The target was thioredoxin from Natronomonas: MSVTLKDFYADWCGPCKTQDPILEELAEDYPDVEFDKVDVDSEQDVANEYQVRSLPTLIVENDQGVVERFVGVTQRDDLETALGDAGA

The starting nanobody, numbered sequentially along its chain, was: QVQLQESGGGLVQAGGSLRLSCAASGIILRLNAVAWYRQTPGKQRERIAIIDRGGGIEYVDSVKGRFTISRDDAKNTMYLQMNSLIPEDTAVYYCNLWEALIDDVELFWGRGTQVTVSS

Predicted structure:
Amino acid sequence: MSVTLKDFYADWCGPCKTQDPILEELAEDYPDVEFDKVDVDSEQDVANEYQVRSLPTLIVENDQGVVERFVGVTQRDDLETALGDAGA
Amino acid sequence: QVQLQESGGGLVQAGGSLRLSCAASGIILRLNAVAWYRQTPGKQRERIAIIDRGGGIEYVDSVKGRFTISRDDAKNTMYLQMNSLIPEDTAVYYCNLWEALIDDVELFWGRGTQVTVSS
Repeated sequence: MSVTLKDFYADWCGPCKTQDPILEELAEDYPDVEFDKVDVDSEQDVANEYQVRSLPTLIVENDQGVVERFVGVTQRDDLETALGDAGA
Repeated sequence: QVQLQESGGGLVQAGGSLRLSCAASGIILRLNAVAWYRQTPGKQRERIAIIDRGGGIEYVDSVKGRFTISRDDAKNTMYLQMNSLIPEDTAVYYCNLWEALIDDVELFWGRGTQVTVSS
């Protein structure tokens, strides 16, 4: 099962900067998960596809689709639960 | 509840000027970062001018010296003064606001106003 965590962000987004270290530490423990950073200013079509209206928005998905969607700064425990549900 | 309404677009000859307005309701512009974006067909929106939350102003190189962003707090309205217009400035212009909350930033967009610069 291919698992991806998409991080929708922008350079001007303060809460996104709070989220960054949480994701960096999480990624060290999940080397098989693709951590995909999506800049909403340069990848607007992807942000529109996922209907992103607030930042950060974190989406955990696998080969079967979106497993979980988080809006705003999200703590590690919630992300780990979603990654486990997605097959990671 | 939050609404952003652009106005002031239209057809103008090269070398001319336009002033765009963005009136806001349901949200206070001076408390938030506000920006002008523009979009040409087939391209993504480009942020061309911003007033950040601290009042700092930035422009992309292609409009520096020709465009001026400003804000009237009493009218809750943002402006873009566009001078020395060239055909490459033809685009739909959008005002954008993002509201900083504790854990996230909410994005708000206007509906856009067309600017067409003829040679």

All structures and outcomes here were computed by prediction, and none was measured in an assay.

The first mutant, V105R, was examined for binding, and the prediction was a loss relative to the template, meaning the best design so far. In the starting nanobody, Val105 of CDR3 lay against the target's Trp12, Cys13 and Pro15 and made a main-chain hydrogen bond with its Leu55. With arginine there, the binder could not be placed reliably, probably because a long, charged side chain suited this nonpolar patch poorly.

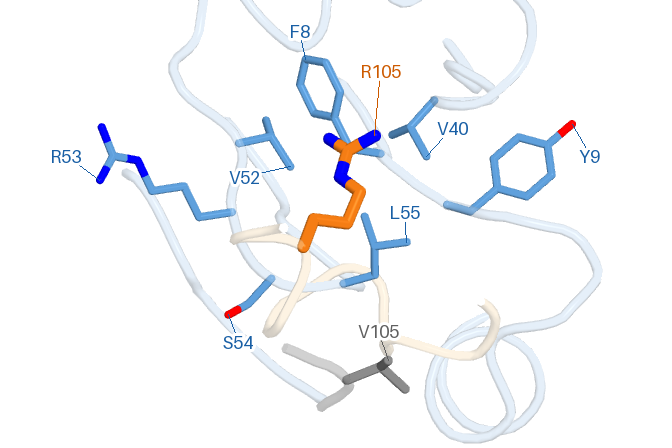
V105R overlaid on the template's pose near target Val52, Arg53, Ser54 and Leu55, with the old side chain gray, the new one orange and target residues blue. Each close-up shows one of several predicted models, with close polar atoms joined by dashes; a bond that most other predictions lack is treated as absent in the text.

V105L+E106Q pushed predicted binding downward. Leucine kept binder position 105 hydrophobic but added a carbon, while glutamine removed the charge of Glu106, which had only grazed the target's Arg53 and Ser54. No dependable complex emerged, and the effects of the two replacements could not be separated.

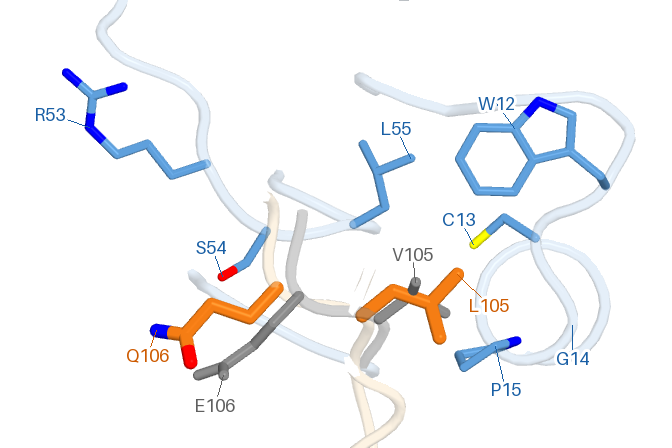
V105L+E106Q with target Trp12, Cys13, Pro15, Arg53, Ser54 and Leu55.

Mutant V105S+E106L behaved in the prediction as a compromised binder, with no well-defined position on the target. Serine offered less nonpolar surface to the target's Trp12 and Pro15, and leucine put a greasy group where Glu106 had bordered polar residues. Either could have been responsible.

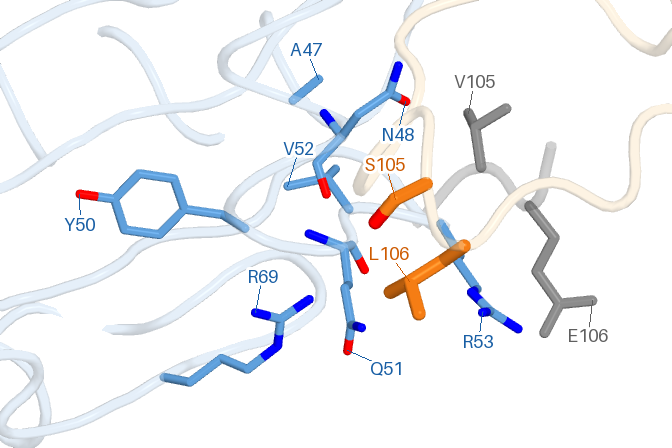
V105S+E106L overlaid on the template's pose, with target Tyr50, Gln51, Val52 and Arg53.

The computed affinity conferred by E106Q+L107E trailed that of the template. Leu107 in CDR3 had rested against the target's Trp12, Arg53 and Leu55, pairing its backbone with that of Arg53. The mutant's placement was uncertain. The cost of burying a carboxylate there was a plausible cause, although E106Q may have contributed.

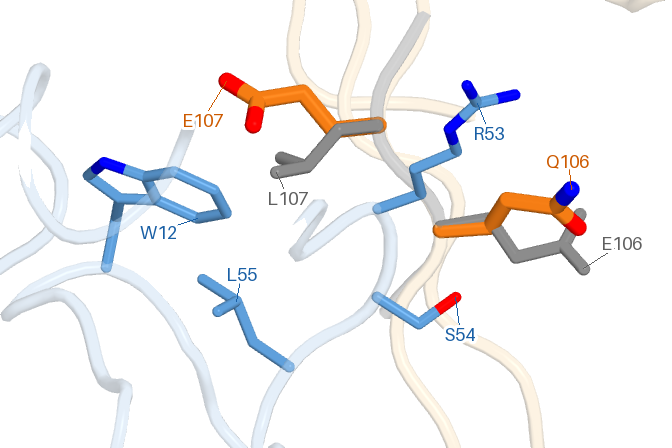
E106Q+L107E overlaid on the template's pose, with target Trp12, Arg53, Ser54 and Leu55.

When binding was examined for W98R, the result was a large predicted gain over the template. Trp98 in CDR3 had leaned on the target's Trp12, and arginine did the same. A guanidinium beside an indole can form a cation-pi interaction, and a positive charge may also have suited this acidic target. The contacts alone did not explain the gain, since binder Tyr37 lost its hydrogen bond to target Asp41 and binder Leu107 its packing against target Arg53. This mutant became the template.

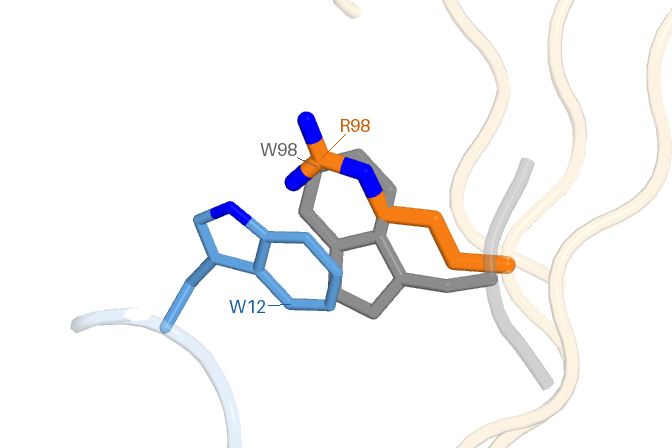
W98R with target Trp12.

D103Y+V105L drove modelled binding sharply downward. Asp103 in CDR3 had sat against the target's Val73, the two joined by a main-chain hydrogen bond, and binder Val105 had been tied likewise to target Leu55. Both backbone-bonded residues were thus enlarged at once, and there was no reliable structure to show which mattered.

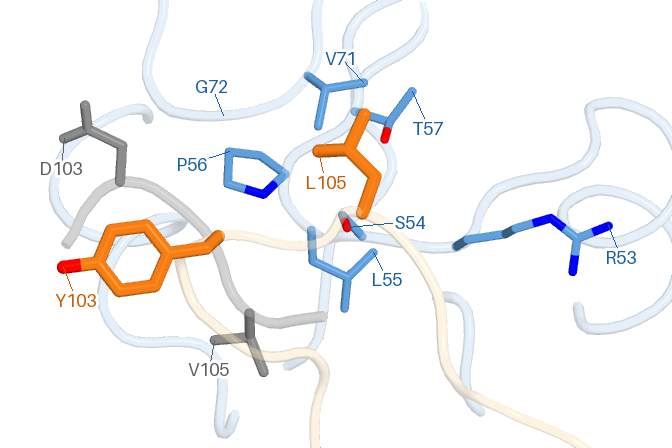
D103Y+V105L overlaid on the template's pose, with target Ser54, Leu55, Pro56, Val71 and Gly72.

Mutant D103T+V105S was predicted to be a severely compromised binder and found no convincing fit. Threonine introduced a branched side chain opposite the target's Val73, and serine again removed hydrophobic bulk from binder position 105. Both serine mutants had now lost ground, though each carried a second replacement.

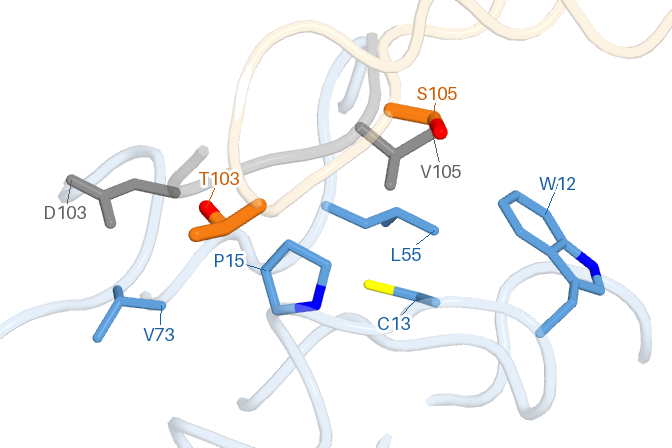
D103T+V105S overlaid on the template's pose, with target Trp12, Cys13, Pro15, Leu55 and Val73.

The affinity expected from V105P fell far behind that of the template. Proline is nonpolar, but it lacks an amide hydrogen and restricts the backbone. It may therefore have disrupted the main-chain pairing with the target's Leu55, although the complex was too uncertain to confirm this.

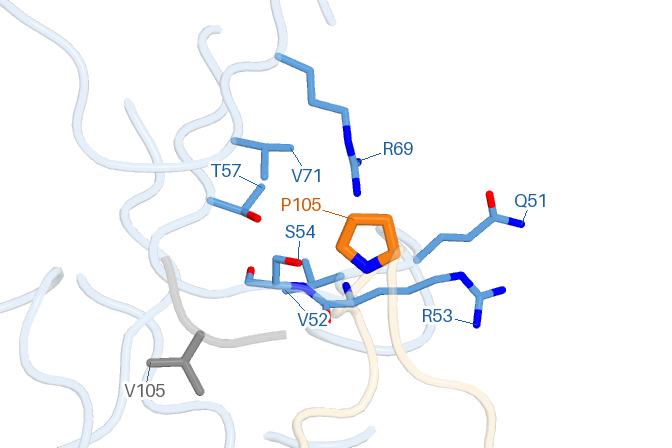
V105P overlaid on the template's pose, with target Val52, Arg53, Ser54 and Val71.

For D104L+L107R, the binding prediction was a large loss relative to the template. Asp104 in CDR3 had touched the target's Ser54, while binder Leu107 had covered target Trp12 and bonded to the backbone of Arg53. The nanobody now sat differently, and neither new residue kept a stable contact. Charges of both signs at position 107 had accompanied losses, suggesting a preference for a hydrophobic residue.

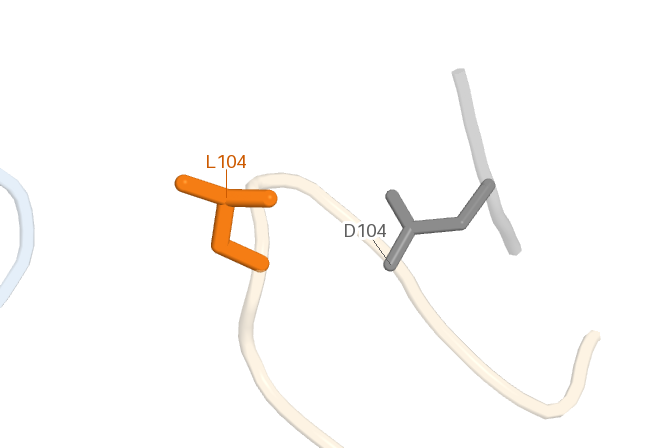
D104L, with the old binder overlaid on the new pose and no target residue near enough to draw.

Basically, I102N moved predicted binding nowhere. Ile102 in CDR3 only brushed the target's Pro15, as did asparagine, so this side chain seemed to contribute little. The template was kept.

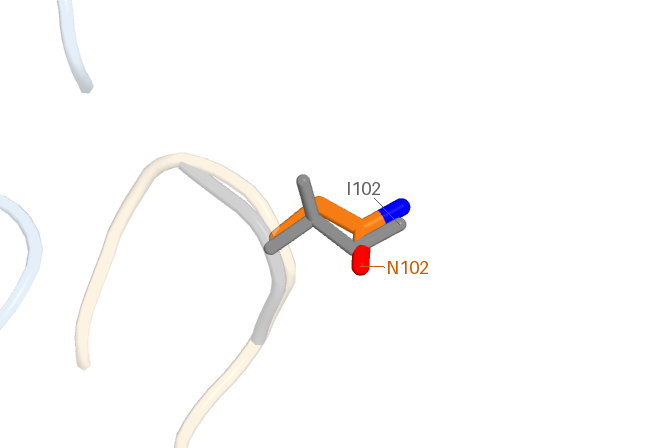
I102N, with no target residue near enough to draw.

Mutant D103Y was modelled as a binder equivalent to the template and was not carried forward. Tyrosine preserved both the packing and the main-chain hydrogen bond with the target's Val73, as one would expect if the contact depended mostly on the backbone. The earlier loss with D103Y+V105L therefore pointed to the leucine, or to the combination.

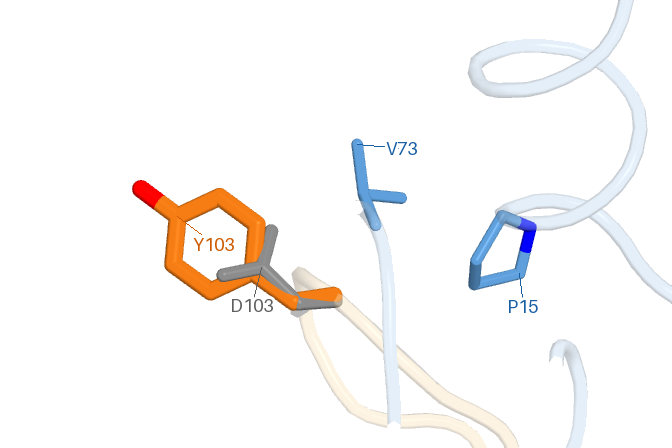
D103Y with target Pro15 and Val73.

The computed affinity of R98K+V105M trailed the template's by a wide margin, and no trustworthy arrangement was found. Both original residues had contacted the target's Trp12. Lysine kept the charge but gave up the flat guanidinium, while methionine was longer and more flexible than valine, so either might have loosened the fit around that ring.

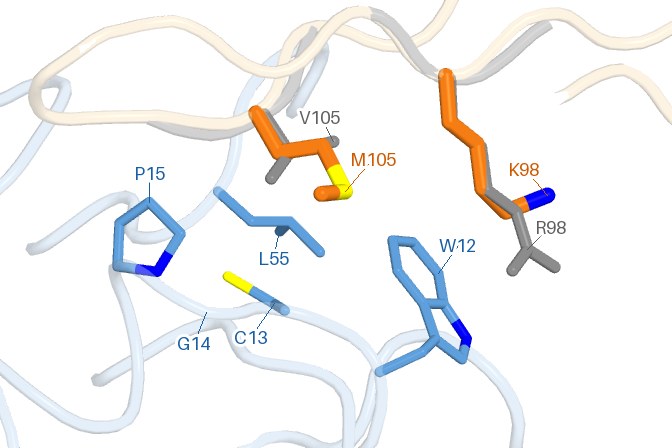
R98K+V105M with target Trp12, Cys13, Gly14, Pro15 and Leu55.

Binding was next examined for A100E+V105L, and the result was a predicted gain. Ala100 in CDR3 had made no lasting contact, whereas glutamate reached the target's Pro15. Binder Leu105 gave up Pro15 but kept Trp12, Cys13 and the backbone bond to Leu55, and binder Asp104 ceased to pack against target Ser54. Since V105L had featured in two losses, its effect apparently depended on its neighbours, with Glu100 perhaps compensating at Pro15. Neither replacement was tested alone, and both entered the template.

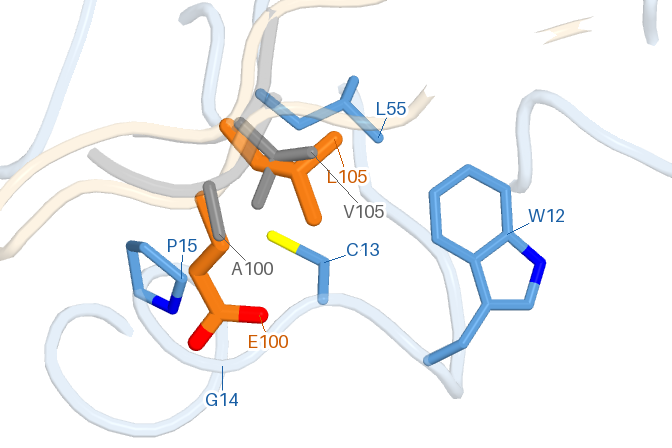
A100E+V105L with target Trp12, Cys13, Gly14, Pro15 and Leu55.

L105Q+L107K sent predicted binding steeply downward. The two binder leucines had both lain against the target's Trp12, and with a polar and a charged residue in their place the nanobody had no clear docking position. The loss of hydrophobic cover for the indole was the likely reason.

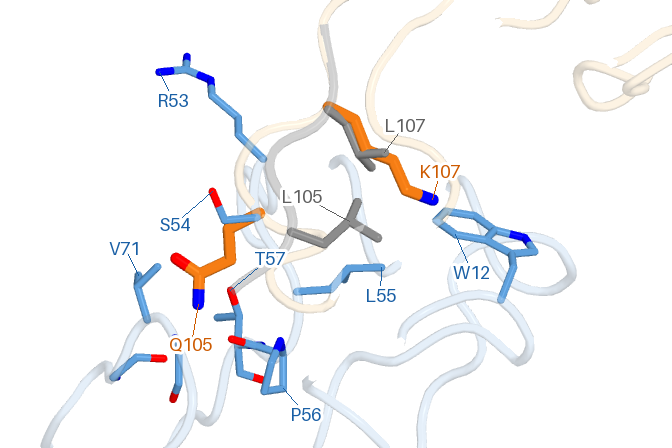
L105Q+L107K overlaid on the template's pose, with target Trp12, Arg53, Ser54, Leu55 and Val71.

Mutant D103N+D104V behaved as an improved binder in the prediction. Asn103 held the target's Val73 just as aspartate had, and Val104 settled against target Gly72, which Asp104 had only skimmed. Further along the loop, Leu105 gained packing with target Pro15, Glu106 a hydrogen bond to Ser54, and Leu107 packing with Arg53. Shedding two negative charges near an acidic target and adding a small hydrophobe may together have seated the loop more closely. The pair was carried into the template.

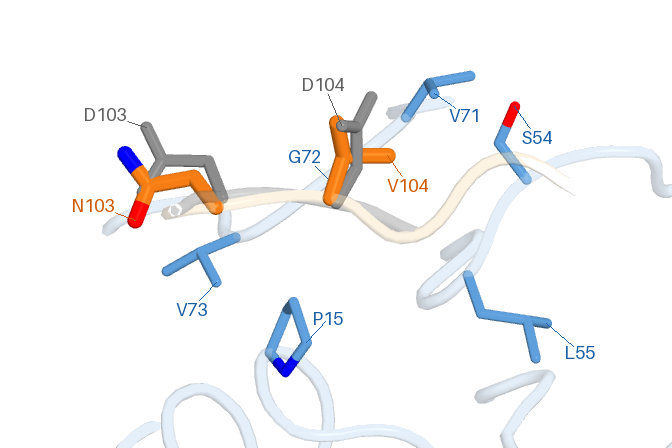
D103N+D104V with target Pro15, Ser54, Leu55, Val71, Gly72 and Val73.

The modelled affinity conferred by I102L+N103Y about equalled that of the template, which was retained. Binder residue 102 still made only glancing contact with the target's Pro15, and Tyr103 reproduced the contacts with target Val73, in keeping with the earlier tolerance at both positions.

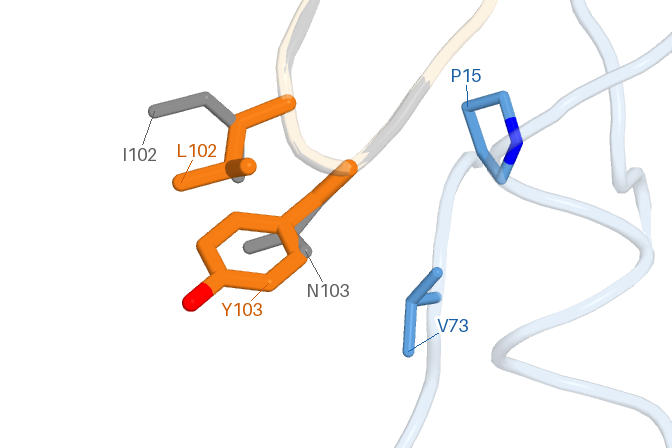
I102L+N103Y with target Pro15 and Val73.

Examined for binding, N103P+L105I gave a large predicted loss relative to the template. Both new residues kept their predecessors' contacts, including the backbone bonds. Elsewhere, binder Glu100 lost the target's Pro15 and binder Val104 picked up its Ser54. Proline and a beta-branched isoleucine might have strained the loop, but the contacts did not account for so large a drop.

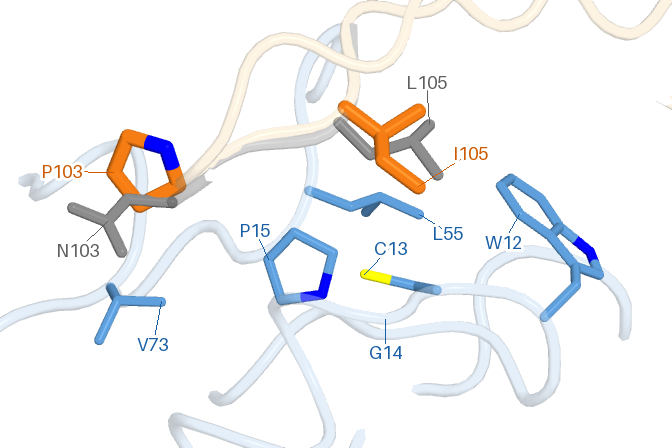
N103P+L105I with target Trp12, Cys13, Pro15, Leu55 and Val73.

N103H+L107E pushed computed binding far downward and left no credible complex. Binder position 103 had already accepted quite different side chains against the target's Val73. Suspicion therefore fell mainly on the glutamate, which again put a charge where leucine had met the target's Trp12, Arg53 and Leu55.

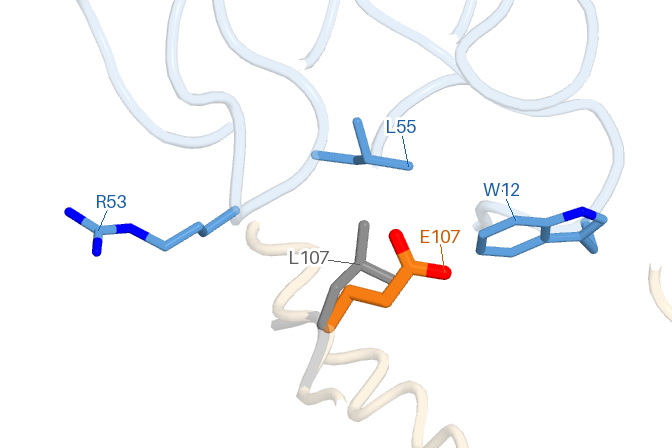
L107E overlaid on the template's pose, with target Trp12, Arg53 and Leu55.

The best design overall, predicted to bind far better than the start, carried W98R+A100E+D103N+D104V+V105L: QVQLQESGGGLVQAGGSLRLSCAASGIILRLNAVAWYRQTPGKQRERIAIIDRGGGIEYVDSVKGRFTISRDDAKNTMYLQMNSLIPEDTAVYYCNLREELINVLELFWGRGTQVTVSS

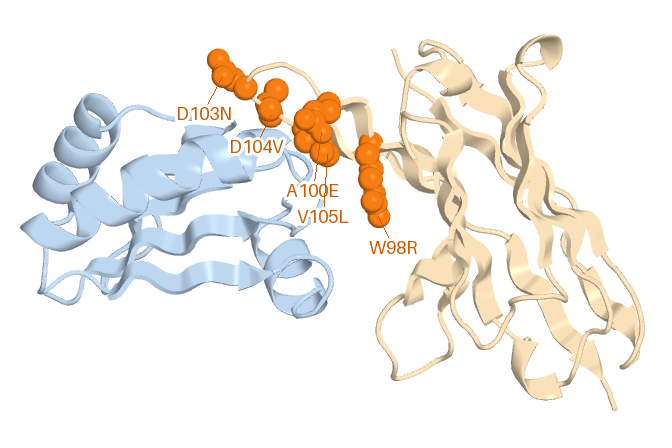
The whole final complex, with the target pale blue, the binder pale orange and the side chains that differ from the start as orange spheres.

In this confidently modelled complex, CDR3 was fastened by main-chain hydrogen bonds from positions 103, 105 and 107 to the target's Val73, Leu55 and Arg53, respectively. The unchanged framework added hydrogen bonds from Tyr37 to target Asp41, from its own Gln44 to the backbone of target Ser42 and Gln44, and from the Arg45 backbone to target Gln44.

The predictions favored surrounding the target's Trp12 with arginine at binder position 98, the only replacement shown to help on its own, and with aliphatic residues at 105 and 107. Leucine suited 107, while 105 took valine or, in the company of Glu100, leucine. They also favored Asn103 together with Val104, in a loop where Glu100 reached target Pro15 and Glu106 bonded to target Ser54. Positions 102 and 103 allowed the most variety. The designs they disfavored were those with polar or charged residues at 105 or 107, or with proline at 103 or 105, and even conservative changes at 105 needed checking against the rest of the loop.